User: The target is a MarR family DNA-binding transcriptional regulator from Micropruina: MSIDENFHSPVRFAIMASLVSVDKAEFAFVRDAIEVSDSVLSKQATALEAVGYLQIIKGHVGRRPRTWFALTPQGRAAFAAHLEALRSLAEAAAHYAAGPS

The starting nanobody, numbered sequentially along its chain, is: QVQLVESGGGSVQAGGSLRLSCAASGKTSGLQIMGWFRQAPGKEREGVAALIVAFGSTYYADSVKGRFTVSLDNAKNTVYLQMNSLKPEDTALYYCAATDRKIGLKEFFTEAEYWGQGTQVTVSA

Structure prediction before any mutation:
């Protein structure tokens, strides 16, 4: 069973989880949803971008700078595989807990 | 096309409690943030409390922290504001608001899209 080390960080996992069901989300939405600081989010998002899992999109709303995050196709696939691996482990653990009782 | 209907306002003496409710109807499955604003006579409308629907994360204005609690009943699409230790300064028309945009909670206080008609809260000394 292969564990992707890029999701070892709880914050990186939370970033990916917050984006899996959407095309993109604003920086502030992700920050508030997973309850981290600006600096923590920025650092971890940059790490995910560096491995090709996340795209950081910079732009403006009116004259104010805004940043959005989106999962890349590679990131979506990697996260889906990671969730399946975790799901398989959780099912195995539940099986041992319930049986061989 | 989201309709927001507030209830639970009224008159209470300082130190008392009230619970506001806001029922959302219409196209509610896309709502991302719900929350509460208030406007006292002669003042600008201000954000009070908000939450992210999917994650339950909350944000409060400093003036209400520790006294007010925002919560959501997902099954009823209803957001609540539990107001404890009420002060005369809390007297205002309280509005429910929401957005289907994925923005931050502080940004919600300037960018909310859907609004209720308001419910009056009066706190006497």
């Amino acid at each position: 069973m292969s564990i992707d080390e890029n999701f070892h960080s709880p914050v990186r996992f939370a970033i990916m989880a917050s984006l899996v069901s959407v095309d993109k989300a604003e920086f502030a939405f992700v920050r508030d949803a997973i309850e981290v600081s600006d600096s923590v989010l920025s650092k971890q998002a940059t790490a995910l971008e560096a491995v090709g899992y996340l795209q950081i999109i910079k732009g403006h709303v009116g004259r104010r700078p805004r940043t959005w995050f989106a999962l890349t196709p590679q990131g979506r696939a990697a996260f889906a595989a990671h969730l399946e691996a975790l799901r398989s482990l959780a099912e195995a653990a539940a099986h041992y807990a319930a049986g061989p009782s | 096309q989201v309709q927001l209907v507030e209830s639970g306002g009224g008159s209470v003496q300082a130190g008392g409690s009230l619970r506001l409710s806001c029922a959302a109807s219409g196209k509610t499955s896309g709502l991302q943030i719900m929350g509460w604003f208030r406007q006292a006579p002669g003042k600008e409308r201000e954000g009070v409390a908000a939450l992210i629907v999917a994650f339950g994360s909350t944000y409060y204005a400093d003036s209400v922290k520790g006294r007010f609690t925002v919560s959501l009943d997902n099954a009823k699409n209803t957001v609540y504001l539990q107001m404890n230790s009420l002060k005369p300064e809390d007297t205002a028309l309280y509005y429910c608001a929401a957005t289907d945009r994925k923005i931050g909670l502080k940004e919600f206080f300037t960018e909310a899209e859907y609004w209720g008609q308001g419910t009056q809260v009066t706190v006497s000394a």

All structures and binding outcomes here are computed, not measured.

Do the binder changes F55Y and G104L together help or hurt?

Reply: They hurt predicted binding. F55 in CDR2 rests against the target's helical residues S18 and A33, while G104 in CDR3 only grazes target A28, F29 and D32. Both changes add bulk, but the mutant has no reliable pose, and neither can be blamed alone. The starting design remains the current lead.

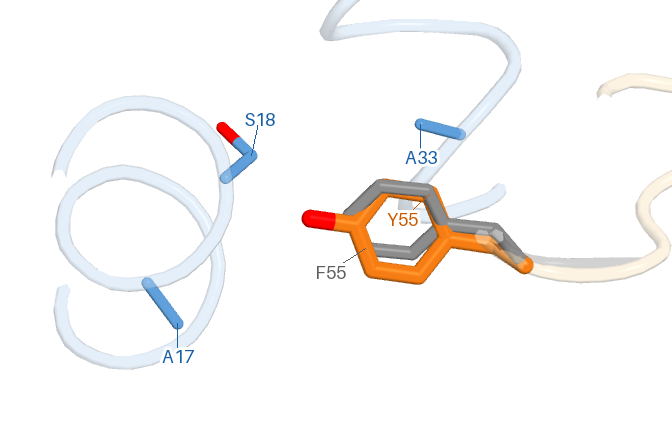
F55Y is overlaid on the earlier pose near target A17, S18 and A33, with the old side chain gray, the new one orange and target residues blue. In every panel, a dashed line is a polar contact in that particular model; some don't hold up in repeat predictions, and the text doesn't count them.

User: Does F55L disrupt the modelled association with the target?

Reply: Yes, association is predicted to suffer. The model cannot place this mutant confidently. Leucine is still hydrophobic, but may cover target S18 and A33 less well than a flat ring.

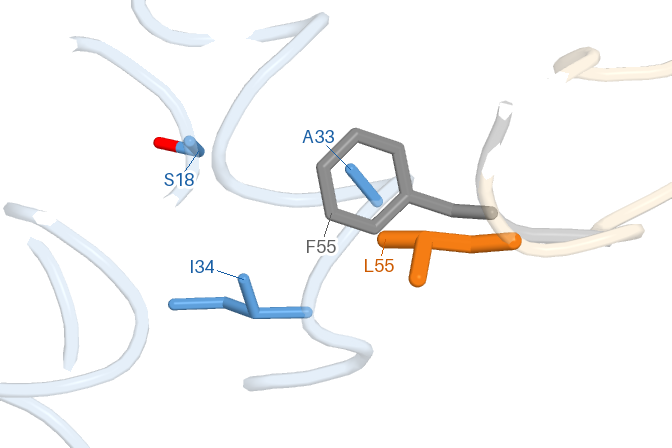
F55L is shown with target S18, A33 and I34.

User: Is the Q32V mutant expected to keep, gain or lose binding?

Reply: It is expected to keep it. In CDR1, valine packs against target F29, which glutamine only brushed, but binder K102 loses contact with target A25. The two effects may cancel, and the change is not kept.

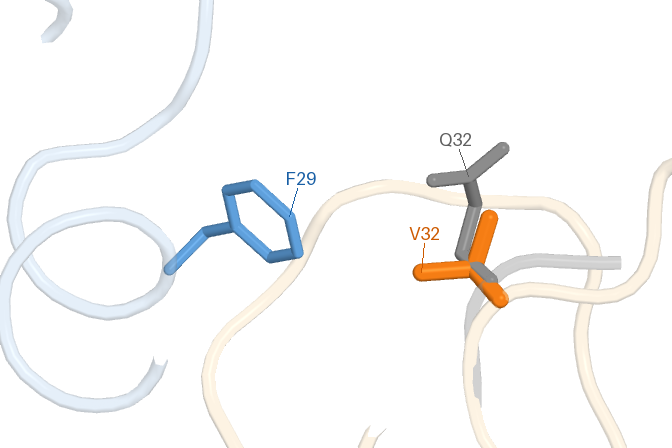
Q32V is shown with target F29.

User: Would you expect S57L to loosen the binder's hold?

Reply: Yes, the predicted hold loosens. S57 in CDR2 hydrogen-bonds to target E35 and the backbone of D32 and A33, while nestling against A33 and E35. The mutant's pose is uncertain, but leucine has no hydroxyl to offer these polar partners.

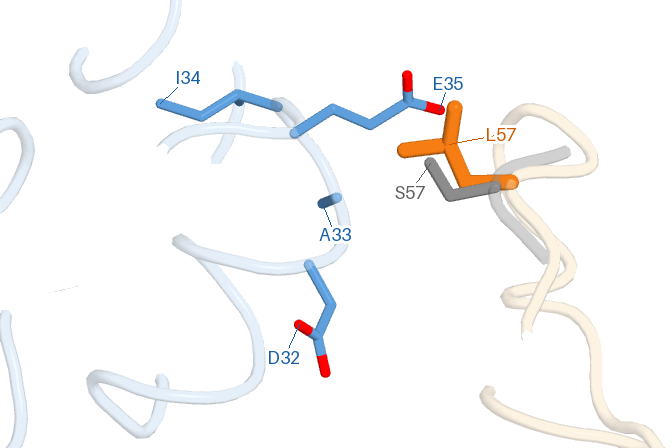
S57L is overlaid on the earlier pose near target D32, A33, I34 and E35.

User: What does S57K do to affinity?

Reply: It lowers predicted affinity. A positive charge might seem suited to target D32 and E35, yet no dependable pose emerges. Lysine is perhaps too long to bond where serine does.

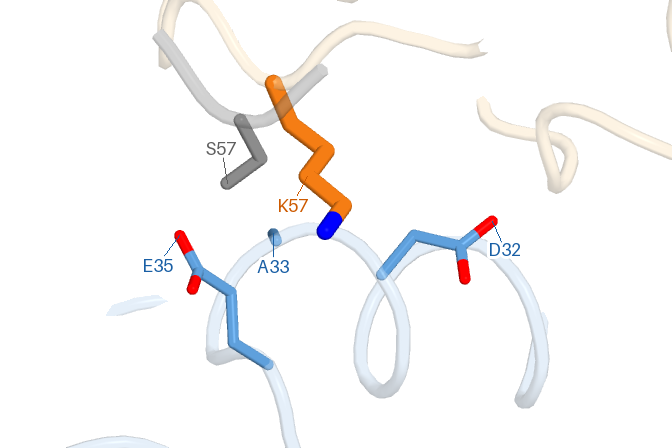
S57K is shown with target D32, A33 and E35.

User: What happens to binding in the F55M mutant?

Reply: It is predicted to go down. The new contacts are unclear, but flexible methionine, like leucine, may be a poor substitute for the ring against target S18 and A33.

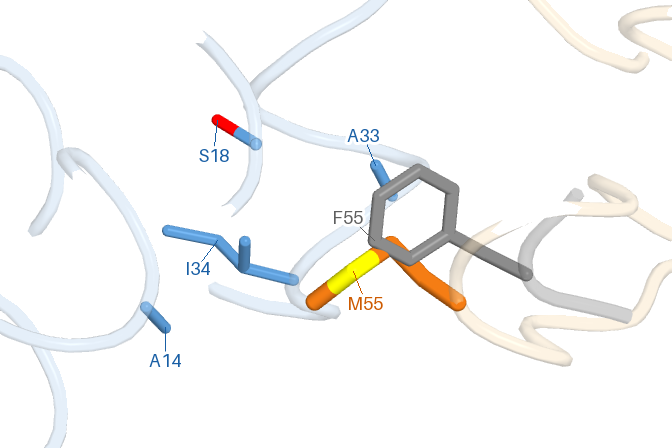
F55M is shown with target A14, S18, A33 and I34.

User: Does F55Y with E111L help or hurt?

Reply: The pair hurts predicted binding. It adds a hydroxyl to the CDR2 ring and removes the CDR3 charge that forms a salt bridge with target R66. Either could matter, and there is no trustworthy pose to consult.

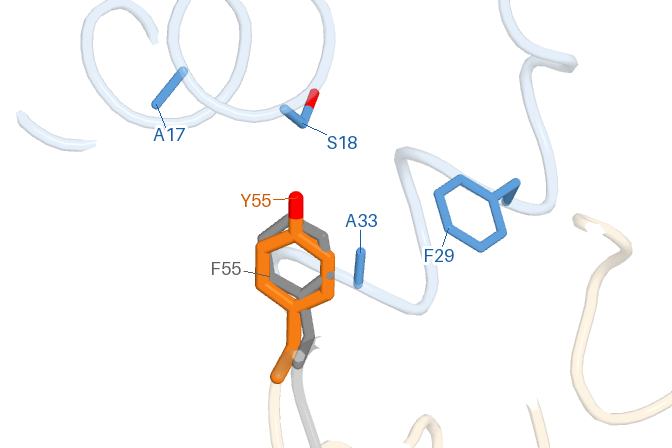
F55Y is shown with target A17, S18, F29 and A33.

User: Does R101W disrupt the association?

Reply: Yes, the modelled association weakens. R101 in CDR3 forms a salt bridge with target E26, though it also lies near the positive target R66. The mutant cannot be placed reliably, but losing the bridge plausibly outweighs any relief from repulsion.

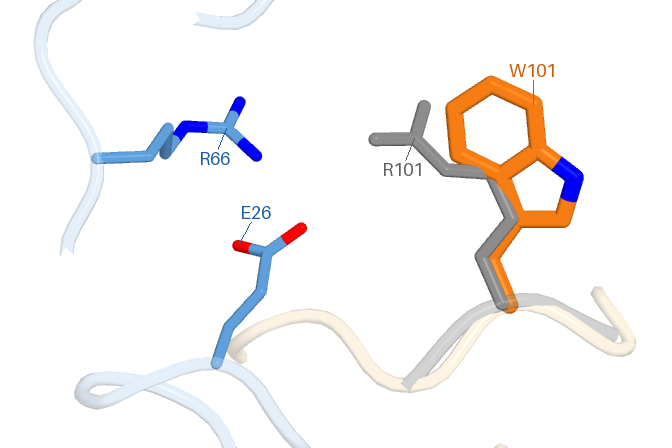
R101W is shown with target E26 and R66.

User: Should S57H keep, gain or lose binding?

Reply: It is expected to lose binding, again without a settled pose. Leucine, lysine and histidine all fare worse, suggesting that the spot beside target D32 and A33 needs something small. The starting design is still the current lead.

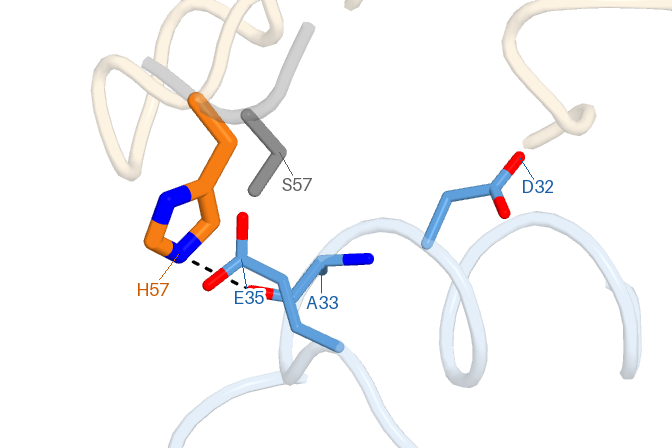
S57H is shown with target D32, A33 and E35.

User: Would you expect L105F with E107D to loosen the hold?

Reply: No, the predicted hold tightens, and this becomes the current lead. In CDR3, F105 keeps leucine's packing and backbone hydrogen bond with target D32. The shorter acid at 107 trades one like-charged neighbor, target D32, for another, E26. Target E35 now bonds to the backbone of binder T58 instead of S57, and binder K102 loses contact with target A25. These shifts do not clearly explain the gain or single out either change.

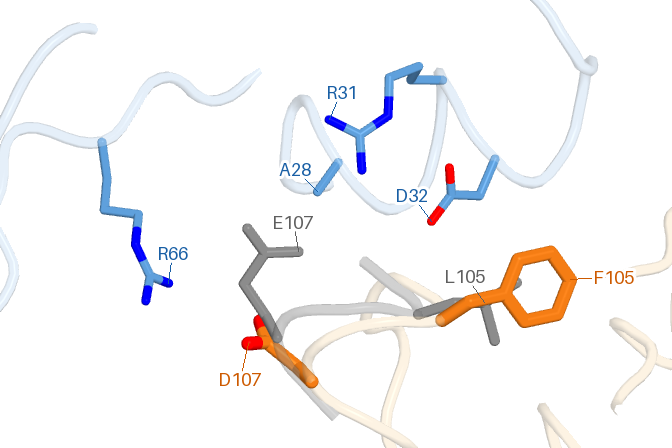
L105F and E107D are shown with target A28, R31, D32 and R66.

User: What does K102A do to affinity?

Reply: It raises predicted affinity greatly, giving a new current lead. The CDR3 lysine lay against target V22 and F29. Alanine touches target A25 and F29 and forms a backbone-to-backbone hydrogen bond with E26, probably because a small side chain lets the loop settle closer. Binder F55 also gains target A17 and I34, and target E35 bonds to binder S57 again instead of T58.

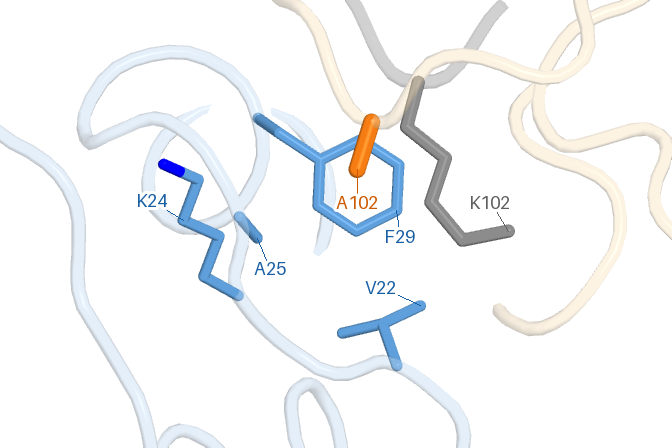
K102A is shown with target V22, K24, A25 and F29.

User: What happens to binding with F55Y alone on this lead?

Reply: It goes down in the prediction. Tyrosine hydrogen-bonds to the backbone of target S18 and still touches S18, A33 and I34, but loses A17. This largely nonpolar patch seems to prefer a plain ring, so F55 stays.

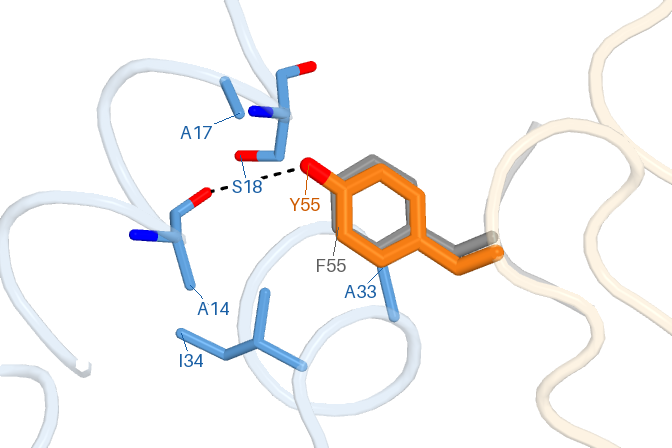
F55Y is shown with target A14, A17, S18, A33 and I34.

User: Does A102P help or hurt?

Reply: Neither, by prediction. Proline preserves the packing with target A25 and F29 and the backbone bond to E26. It also reaches target V22, without clear benefit, so the current lead keeps alanine.

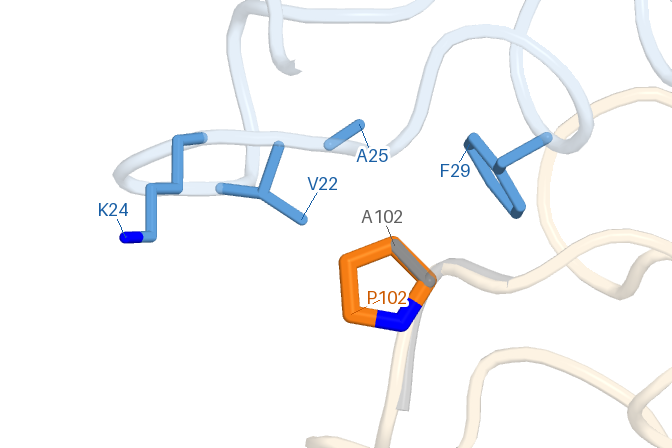
A102P is shown with target V22, K24, A25 and F29.

User: Does the reversion F105L disrupt the association?

Reply: No, predicted association improves, making this the current lead. Leucine makes the same packing and backbone bond with target D32, so the ring appears unnecessary. Binder R101 regains its salt bridge with target E26, which may help, although binder D107 loses one with target R66 and binder S57 stops packing against target A33.

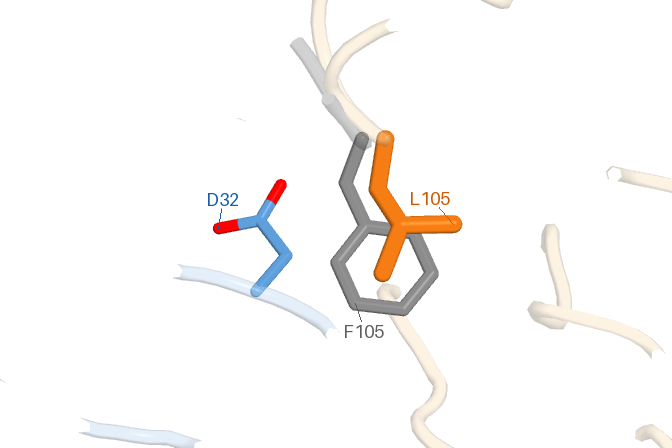
F105L is shown with target D32.

User: Is D100S expected to keep, gain or lose binding?

Reply: It is expected to keep it. Neither side chain at this CDR3 position touches the target consistently, which may be why removing the charge matters little. D100 stays.

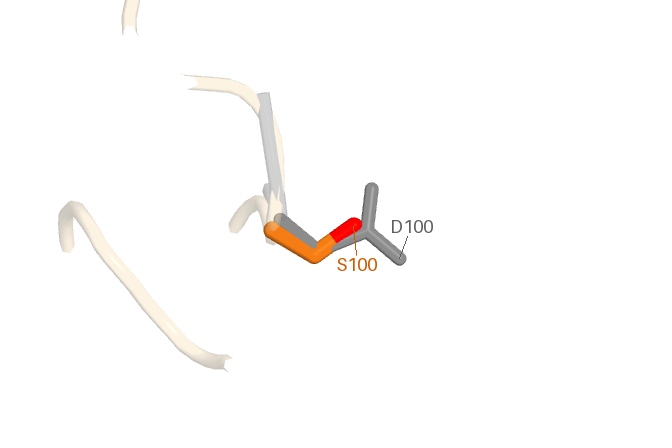
D100S is shown with no target residue close enough to draw.

User: Would you expect I33V to loosen the hold?

Reply: No, the predicted hold is about the same. Valine in CDR1 meets target F29, whereas isoleucine had no consistent contact. As with Q32V, touching F29 brings no clear gain, and the change is not kept.

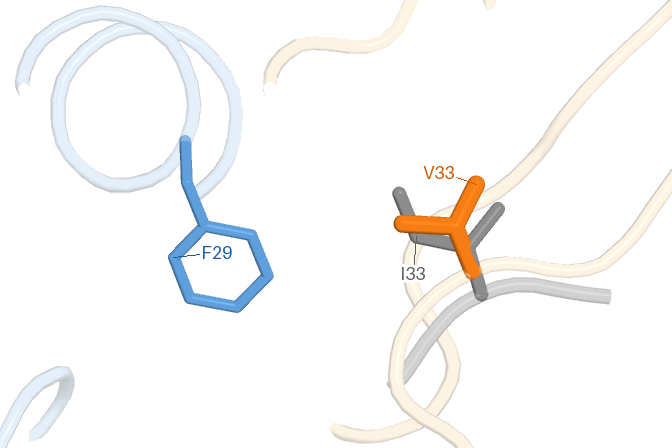
I33V is shown with target F29.

User: Which design comes out best overall?

Reply: The current lead, carrying K102A and E107D, is predicted to bind far better than the start, with moderate confidence in its interface: QVQLVESGGGSVQAGGSLRLSCAASGKTSGLQIMGWFRQAPGKEREGVAALIVAFGSTYYADSVKGRFTVSLDNAKNTVYLQMNSLKPEDTALYYCAATDRAIGLKDFFTEAEYWGQGTQVTVSA

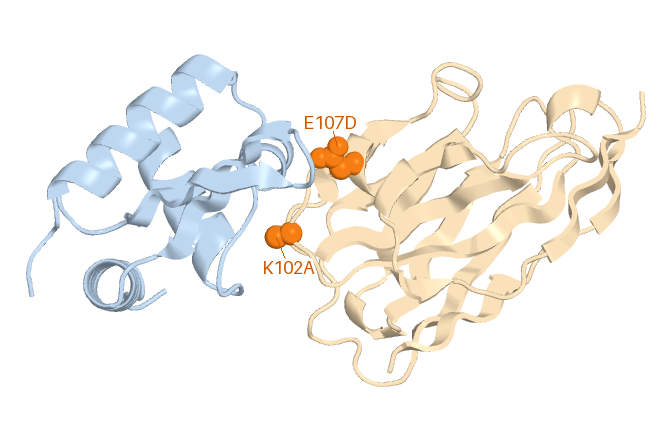
The final complex shows the target in pale blue and the binder in pale orange, with the changed side chains A102 and D107 as orange spheres.

User: What does this target want from a binder?

Reply: In CDR2, the predictions favor phenylalanine at 55 against target A17, S18 and A33, and a small serine at 57 bonding to target D32, A33 and E35. Binder I52, never varied, adds hydrophobic packing around target F29.

In CDR3, they favor a compact alanine or proline at 102 against target A25 and F29, with its backbone bonded to E26. Binder R101 pairs with that same acid and I103 rests against it, while leucine at 105 suits target D32. Aspartate at 107 is retained but never tested alone, and both it and binder E111 end up near the like-charged target E26.

The predictions argue against leucine, methionine or tyrosine at 55, larger residues at 57, tryptophan at 101 and lysine at 102.